# Interface edits in a minibinder against ZapA

The binder covers a mostly helical surface of the cell division protein ZapA from Nitrososphaerota, where hydrophobic patches lie among acidic side chains, beside a loop bearing a tyrosine. Every structure and outcome here reflects how a predictive model sees the interface, and none comes from an experiment.

Target sequence: MITKQITVNGNTYKVILTDQVISYVNSLKRLYENTSYEDPETFEQVSSEIAATVGEIATAIDPPADEGDLDGIIQEIIRSVDSRAAEMEQQLSKSRSSR

Starting binder, 78 residues: SLEERERRLRYEVYLLSKEIHEIVKAKGLPEDILAKVIFLVAQAYGKMKKAKSVEEIIEILEEDVEELRKILEKVKAQ

A model of the two together, with the target as the first chain:
Amino acid sequence: MITKQITVNGNTYKVILTDQVISYVNSLKRLYENTSYEDPETFEQVSSEIAATVGEIATAIDPPADEGDLDGIIQEIIRSVDSRAAEMEQQLSKSRSSR
Amino acid sequence: SLEERERRLRYEVYLLSKEIHEIVKAKGLPEDILAKVIFLVAQAYGKMKKAKSVEEIIEILEEDVEELRKILEKVKAQ
């Protein structure tokens, strides 16, 4: 369990990055990649799933995000998850090096 | 009917988002524009889930369309 402090527009937020929150962040990234413009039904379905996923991540933000801050907070959370994954990959690479 | 107007507005959101996507790709504009569009649309859908009436849903959709049209004009101008 990792706690992240995020400042957006002069407002400070605390986010607890549980395994569940990290899972929602990874799901959000896949939904962004899978946004479809080929037909309106799929577009609406993906947009609704993104809204639900953002809503789940938002419950981990303390205090609750101001409306104008939420996008910025989400982007910082995504960046934190990406940075953690990159650090773990680098550590694995070091460990796999022979002696 | 209000339900028909709602369906038309939902379709307009889709068409605007699609056109912005096409222009961003065609002109090689920054992909963070697409992330903003996706987030804007998702936030509208989240508000609609909490809405108490079709009239409120229509207001949310009309605001979303207005914002998307502003983004569309900006990407066309670039």

From binder helix 1, Tyr14 lies against the target loop and Arg10 pairs with target Glu44. From helix 2, Ile38, Phe39 and Ala42 cover largely nonpolar surface. Each variant is built on and compared with the template, the best design so far. All edits are in the binder, and target residues are marked as such.

## 1. Positions 17 and 35

With proline in place of Ser17 and tyrosine in place of Ala35, predicted affinity falls. Position 17 keeps target Phe43 but loses target Tyr37, while position 35, in helix 2, finds no consistent partner before or after. Proline lacks a backbone amide hydrogen and may disturb helix 1.

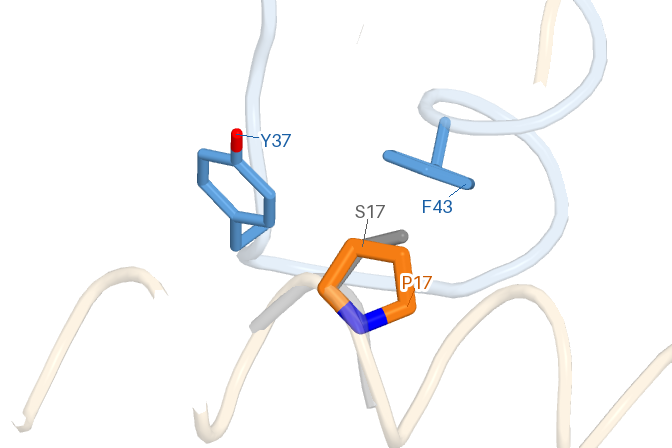
Proline (new, orange) in place of Ser17 (old, gray), with target Tyr37 and Phe43 (blue). Dashes in these pictures mark polar contacts in a single prediction; the description keeps to bonds found in a majority of the models.

## 2. Positions 39 and 45

Histidine in place of Phe39 and lysine in place of Tyr45, both in helix 2, weaken predicted binding. His39 hydrogen-bonds to target Tyr32 and Asp71 but leaves target Val54 and Leu70. Lys45 trades packing against target Glu44 for a salt bridge. The polar gains may not repay the lost hydrophobic burial.

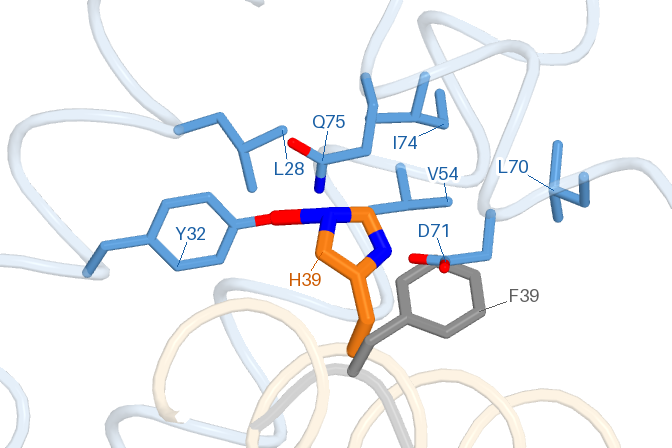
Histidine in place of Phe39, with target Tyr32, Val54, Leu70 and Asp71.

## 3. Positions 14 and 39

A variant with leucine in place of Tyr14 and arginine in place of Phe39 is predicted to bind far worse. It cannot be placed reliably on ZapA, so its contacts are unknown. Removing one ring from the target loop and another from target Val54 and Leu70 plausibly costs both helices an anchor.

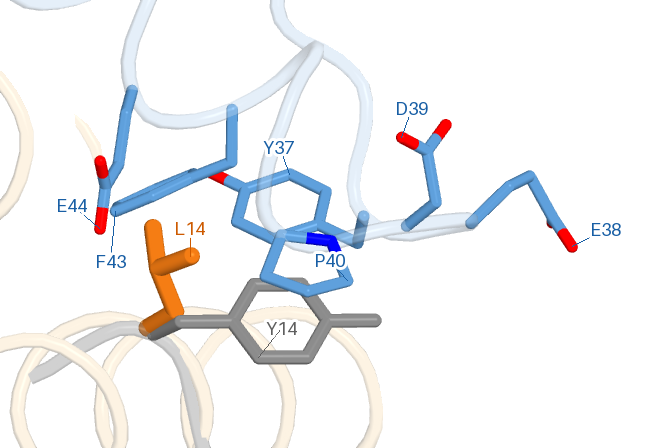
Leucine in place of Tyr14, overlaid on the template's pose, with target Tyr37, Pro40 and Phe43.

## 4. Positions 37 and 45

Alanine in place of Val37, together with phenylalanine in place of Tyr45, is favored by the calculation. Position 37, in helix 2, makes no lasting target contact in either form. Phe45 stays against target Glu44, without the tyrosine's contact with target Ser47 in this model. The contacts do not explain the gain. Both edits enter the template.

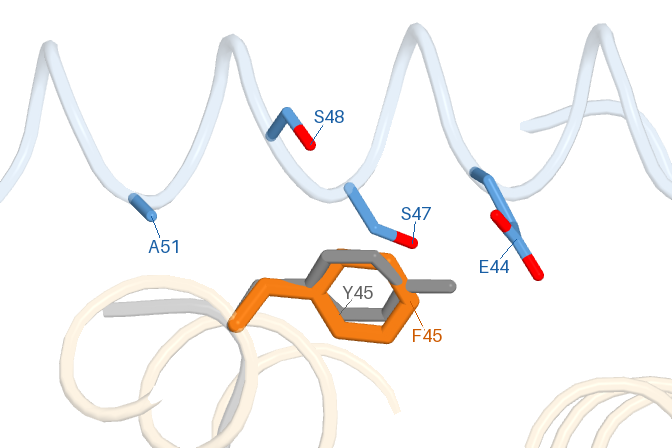
Phenylalanine in place of Tyr45, with target Glu44 and Ser47.

## 5. Positions 14 and 38

With glutamate in place of Tyr14 and arginine in place of Ile38, predicted binding is weaker. Arg38 adds hydrogen bonds to target Thr35, Ser47 and the Phe43 backbone, but Glu14 loses target Tyr37 and Asp39. A carboxylate probably suits this acidic loop poorly.

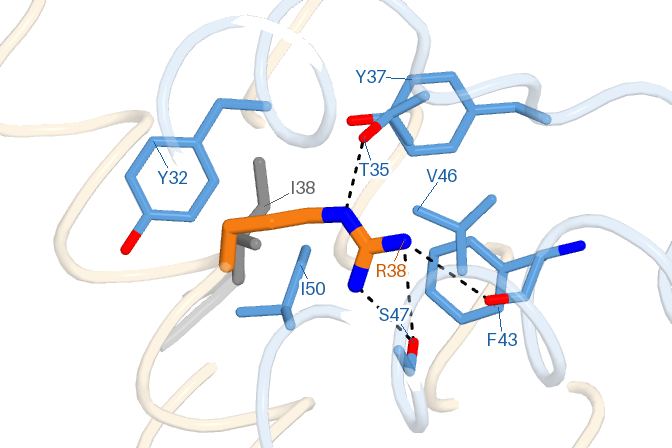
Arginine in place of Ile38, with target Thr35, Phe43 and Ser47.

## 6. Positions 14 and 39

Given phenylalanine in place of Tyr14 and histidine in place of Phe39, predicted affinity falls sharply. Phe14 preserves the packing but lacks the hydroxyl that bonds to the target Tyr37 backbone. His39 again bonds to target Tyr32 and gives up target Val54 and Leu70. Either loss could contribute.

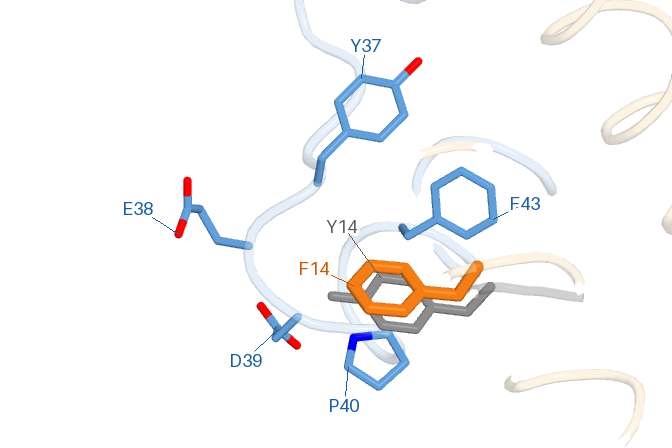
Phenylalanine in place of Tyr14, with target Tyr37, Asp39, Pro40 and Phe43.

## 7. Positions 21 and 42

Arginine in place of His21, combined with isoleucine in place of Ala42, is strongly disfavored by the calculation. Position 21, in helix 1, still rests on target Tyr37. Ile42 keeps target Ile50 and Ala51 and reaches target Tyr32, yet binder Phe39 loses target Val54. The added bulk may wedge helix 2 out of position.

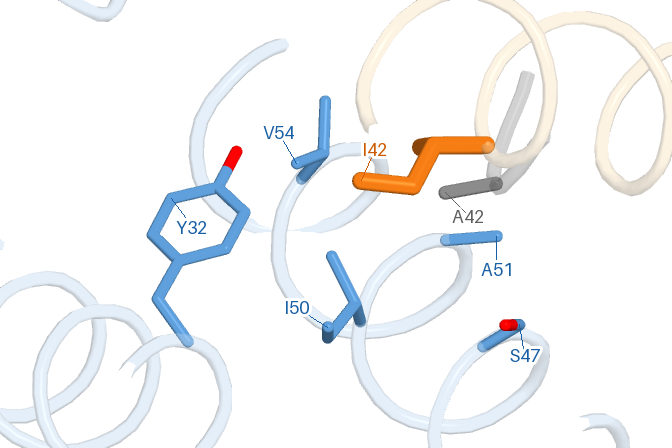
Isoleucine in place of Ala42, with target Ile50, Ala51 and Val54.

## 8. Positions 14 and 42

With tryptophan in place of Tyr14 and leucine in place of Ala42, the design is predicted to bind much more weakly. Trp14 retains the tyrosine's contacts and adds target Glu38. Leu42 still meets target Ile50 and Ala51, but binder Phe39 again parts from target Val54. This suggests crowding at position 42, although tryptophan may share the cost.

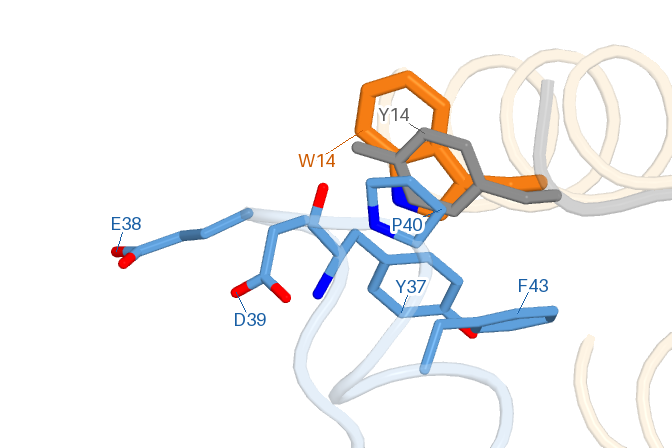
Tryptophan in place of Tyr14, with target Tyr37 through Pro40 and Phe43.

## 9. Positions 17 and 41

Aspartate in place of Ser17 and serine in place of Val41 leave predicted affinity about level. Asp17 loses target Tyr37, and Ser41, in helix 2, only grazes target Phe43, against which valine packs. Binder Ala42 gains target Ser47. The lost contacts appear minor or compensated, and the template is kept.

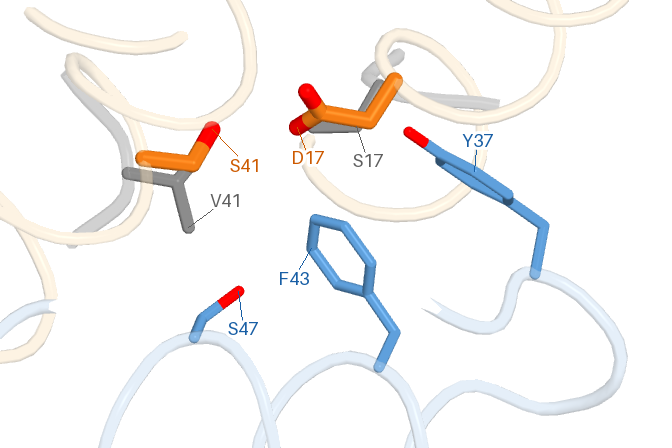
Aspartate in place of Ser17 and serine in place of Val41, with target Tyr37, Phe43 and Ser47.

## 10. Positions 14 and 38

The variant carrying phenylalanine in place of Tyr14 and methionine in place of Ile38 is predicted to bind worse. Met38 holds target Tyr32 and Thr35 and adds target Phe43. Phe14 forfeits the hydrogen bond to the target Tyr37 backbone, though binder Lys18 forms one. The tyrosine hydroxyl may matter, but its effect is not isolated.

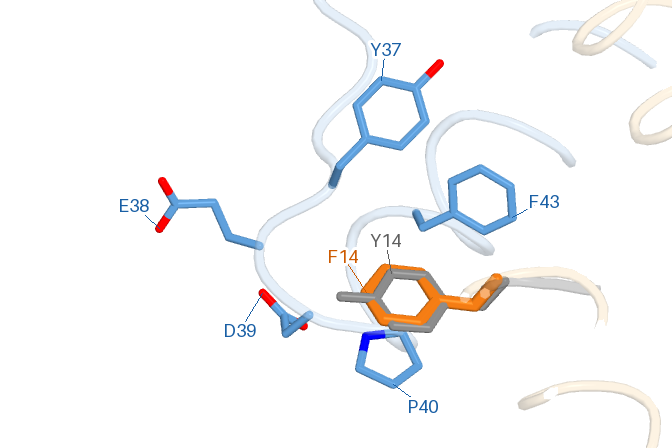
Phenylalanine in place of Tyr14, beside target Tyr37 through Pro40 and Phe43.

## 11. Positions 36 and 38

With threonine in place of Lys36 and leucine in place of Ile38, predicted affinity rises. Where lysine only brushes target Asp71, Thr36 hydrogen-bonds to target Asp71 and Gln75. Leu38 keeps target Tyr32 and Thr35 and reaches target Phe43. The binder's Asp32 backbone also bonds to target Gln75, and binder Tyr14 to the target Asp39 backbone. Together the edits seem to seat helix 2 better, and both are carried forward.

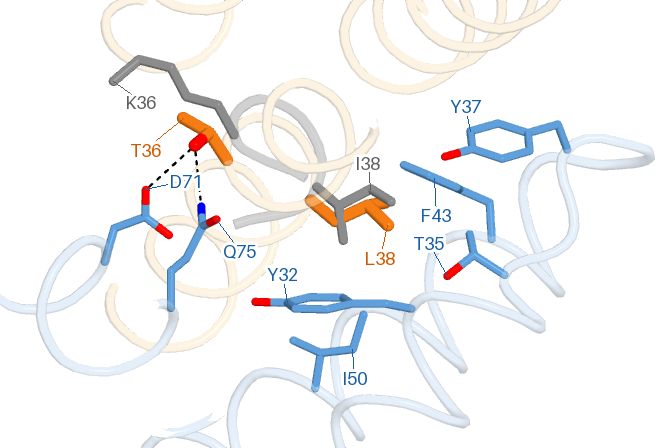
Threonine in place of Lys36 and leucine in place of Ile38, with target Tyr32, Phe43, Asp71 and Gln75.

## 12. Positions 21 and 43

Phenylalanine in place of His21 and tryptophan in place of Gln43 make predicted binding far weaker. No dependable binding arrangement emerges. In the template, His21 lies on target Tyr37, and Gln43, in helix 2, skims target Val54 and Leu70. A bulky indole may not fit there, though this is conjecture.

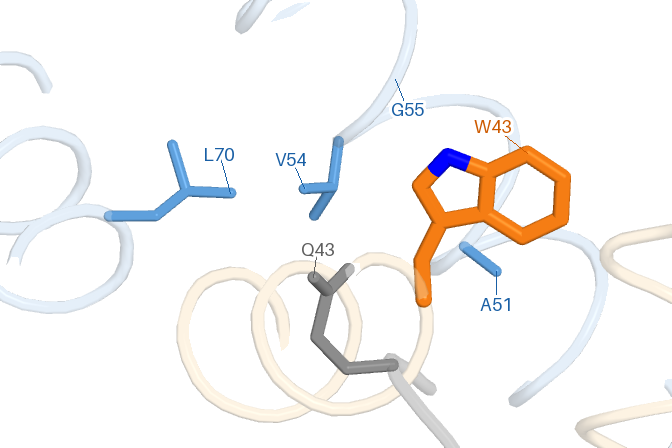
Tryptophan in place of Gln43, overlaid on the template's pose, with target Val54 and Leu70.

## 13. Positions 14 and 36

Leucine in place of Tyr14, paired with lysine in place of Thr36, is disfavored by the calculation. Leu14 keeps the packing partners but loses hydrogen bonds to the backbone of target Tyr37, Glu38 and Asp39. Lys36 hardly engages target Asp71 and Gln75. Packing alone apparently cannot cover these combined polar losses.

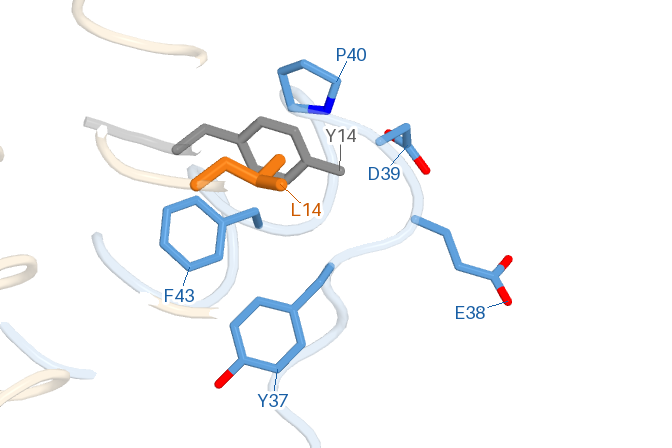
Leucine in place of Tyr14, with target Tyr37 through Pro40 and Phe43.

## 14. Positions 10 and 42

With lysine in place of Arg10 and leucine in place of Ala42, predicted affinity falls steeply. Lys10 maintains the salt bridge to target Glu44. Leu42 adds target Val54, but binder Asp32 and Ala35 lose target Gln75 and Tyr32, respectively. Bulk at position 42 is again the likelier cause.

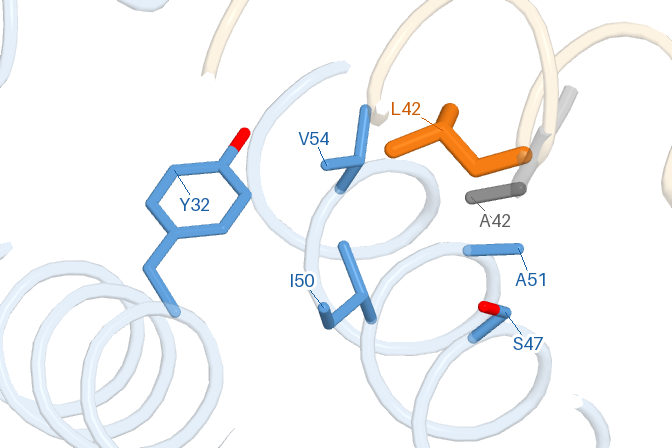
Leucine in place of Ala42, with target Ile50, Ala51 and Val54.

## 15. Positions 35 and 45

A design with leucine in place of Ala35 and isoleucine in place of Phe45 is predicted to bind more weakly. Leu35 keeps target Tyr32 and adds target Gln75, while Ile45 exchanges target Glu44 for target Ser48. Binder Asp32 loses target Gln75 and binder Phe39 loses target Val54, suggesting that helix 2 shifts.

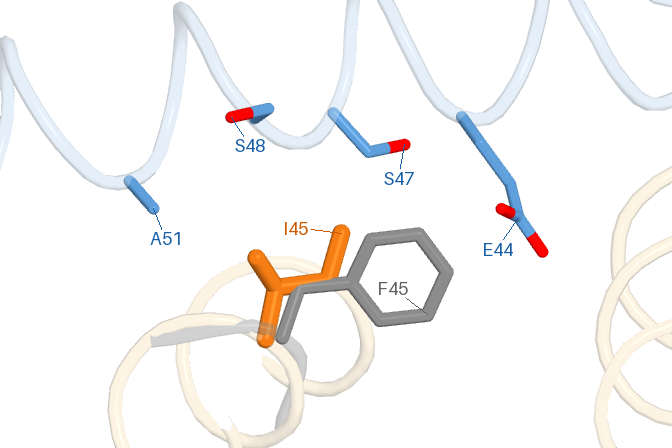
Isoleucine in place of Phe45, with target Glu44, Ser47 and Ser48.

## 16. Positions 36 and 38

With lysine in place of Thr36 and phenylalanine in place of Leu38, predicted binding is much weaker. A salt bridge to target Asp71 replaces threonine's hydrogen bonds. Phe38 reaches target Tyr37, while binder Tyr14 loses its bonds to the backbone of target Glu38 and Asp39. The larger ring may crowd the loop.

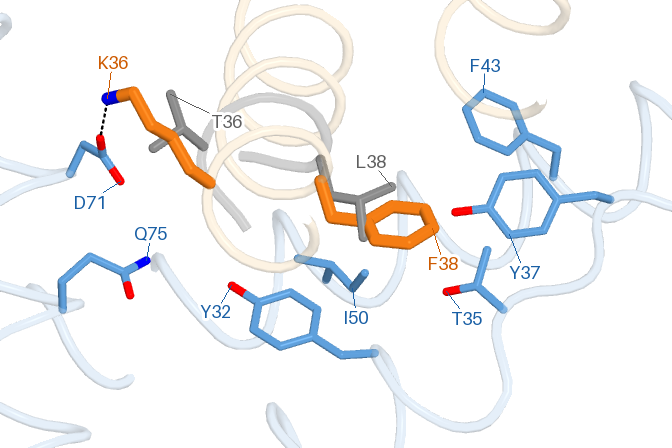
Lysine in place of Thr36 and phenylalanine in place of Leu38, with target Tyr37, Phe43, Asp71 and Gln75.

## What the predictions favor

The best design is variant 11, which carries Thr36, Ala37, Leu38 and Phe45. Its interface is modelled with confidence, and it is predicted to bind far more tightly than the starting binder.

Final sequence: SLEERERRLRYEVYLLSKEIHEIVKAKGLPEDILATALFLVAQAFGKMKKAKSVEEIIEILEEDVEELRKILEKVKAQ

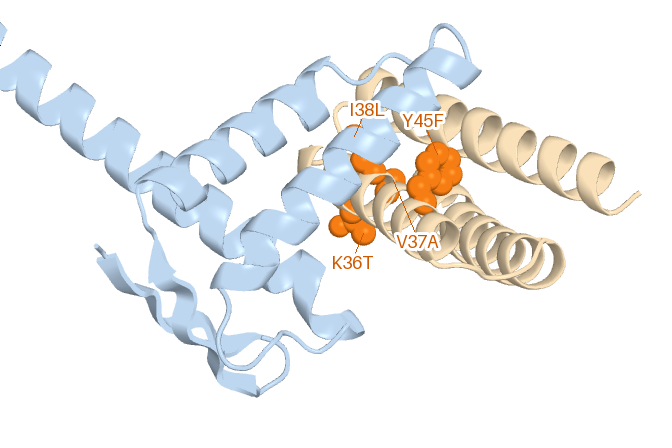
The final complex, with ZapA pale blue, the binder pale orange and side chains that differ from the start as orange spheres.

Because the edits come in pairs, preferences at single positions are inferences. On helix 1, the predictions favor tyrosine at 14, with a ring to cover target Pro40 and Phe43 and a hydroxyl to bond with the loop backbone. On helix 2, they favor a short hydrogen-bonding side chain at 36, facing target Asp71 and Gln75, and leucine at 38. They also favor phenylalanine at 39, over target Val54 and Leu70, a small alanine at 42, against target Ile50 and Ala51, and phenylalanine at 45.

They disfavor bulk at 42, polar or charged replacements at 39 and the loss of Tyr14. On this surface, added contacts appear to help only when the existing anchors stay seated.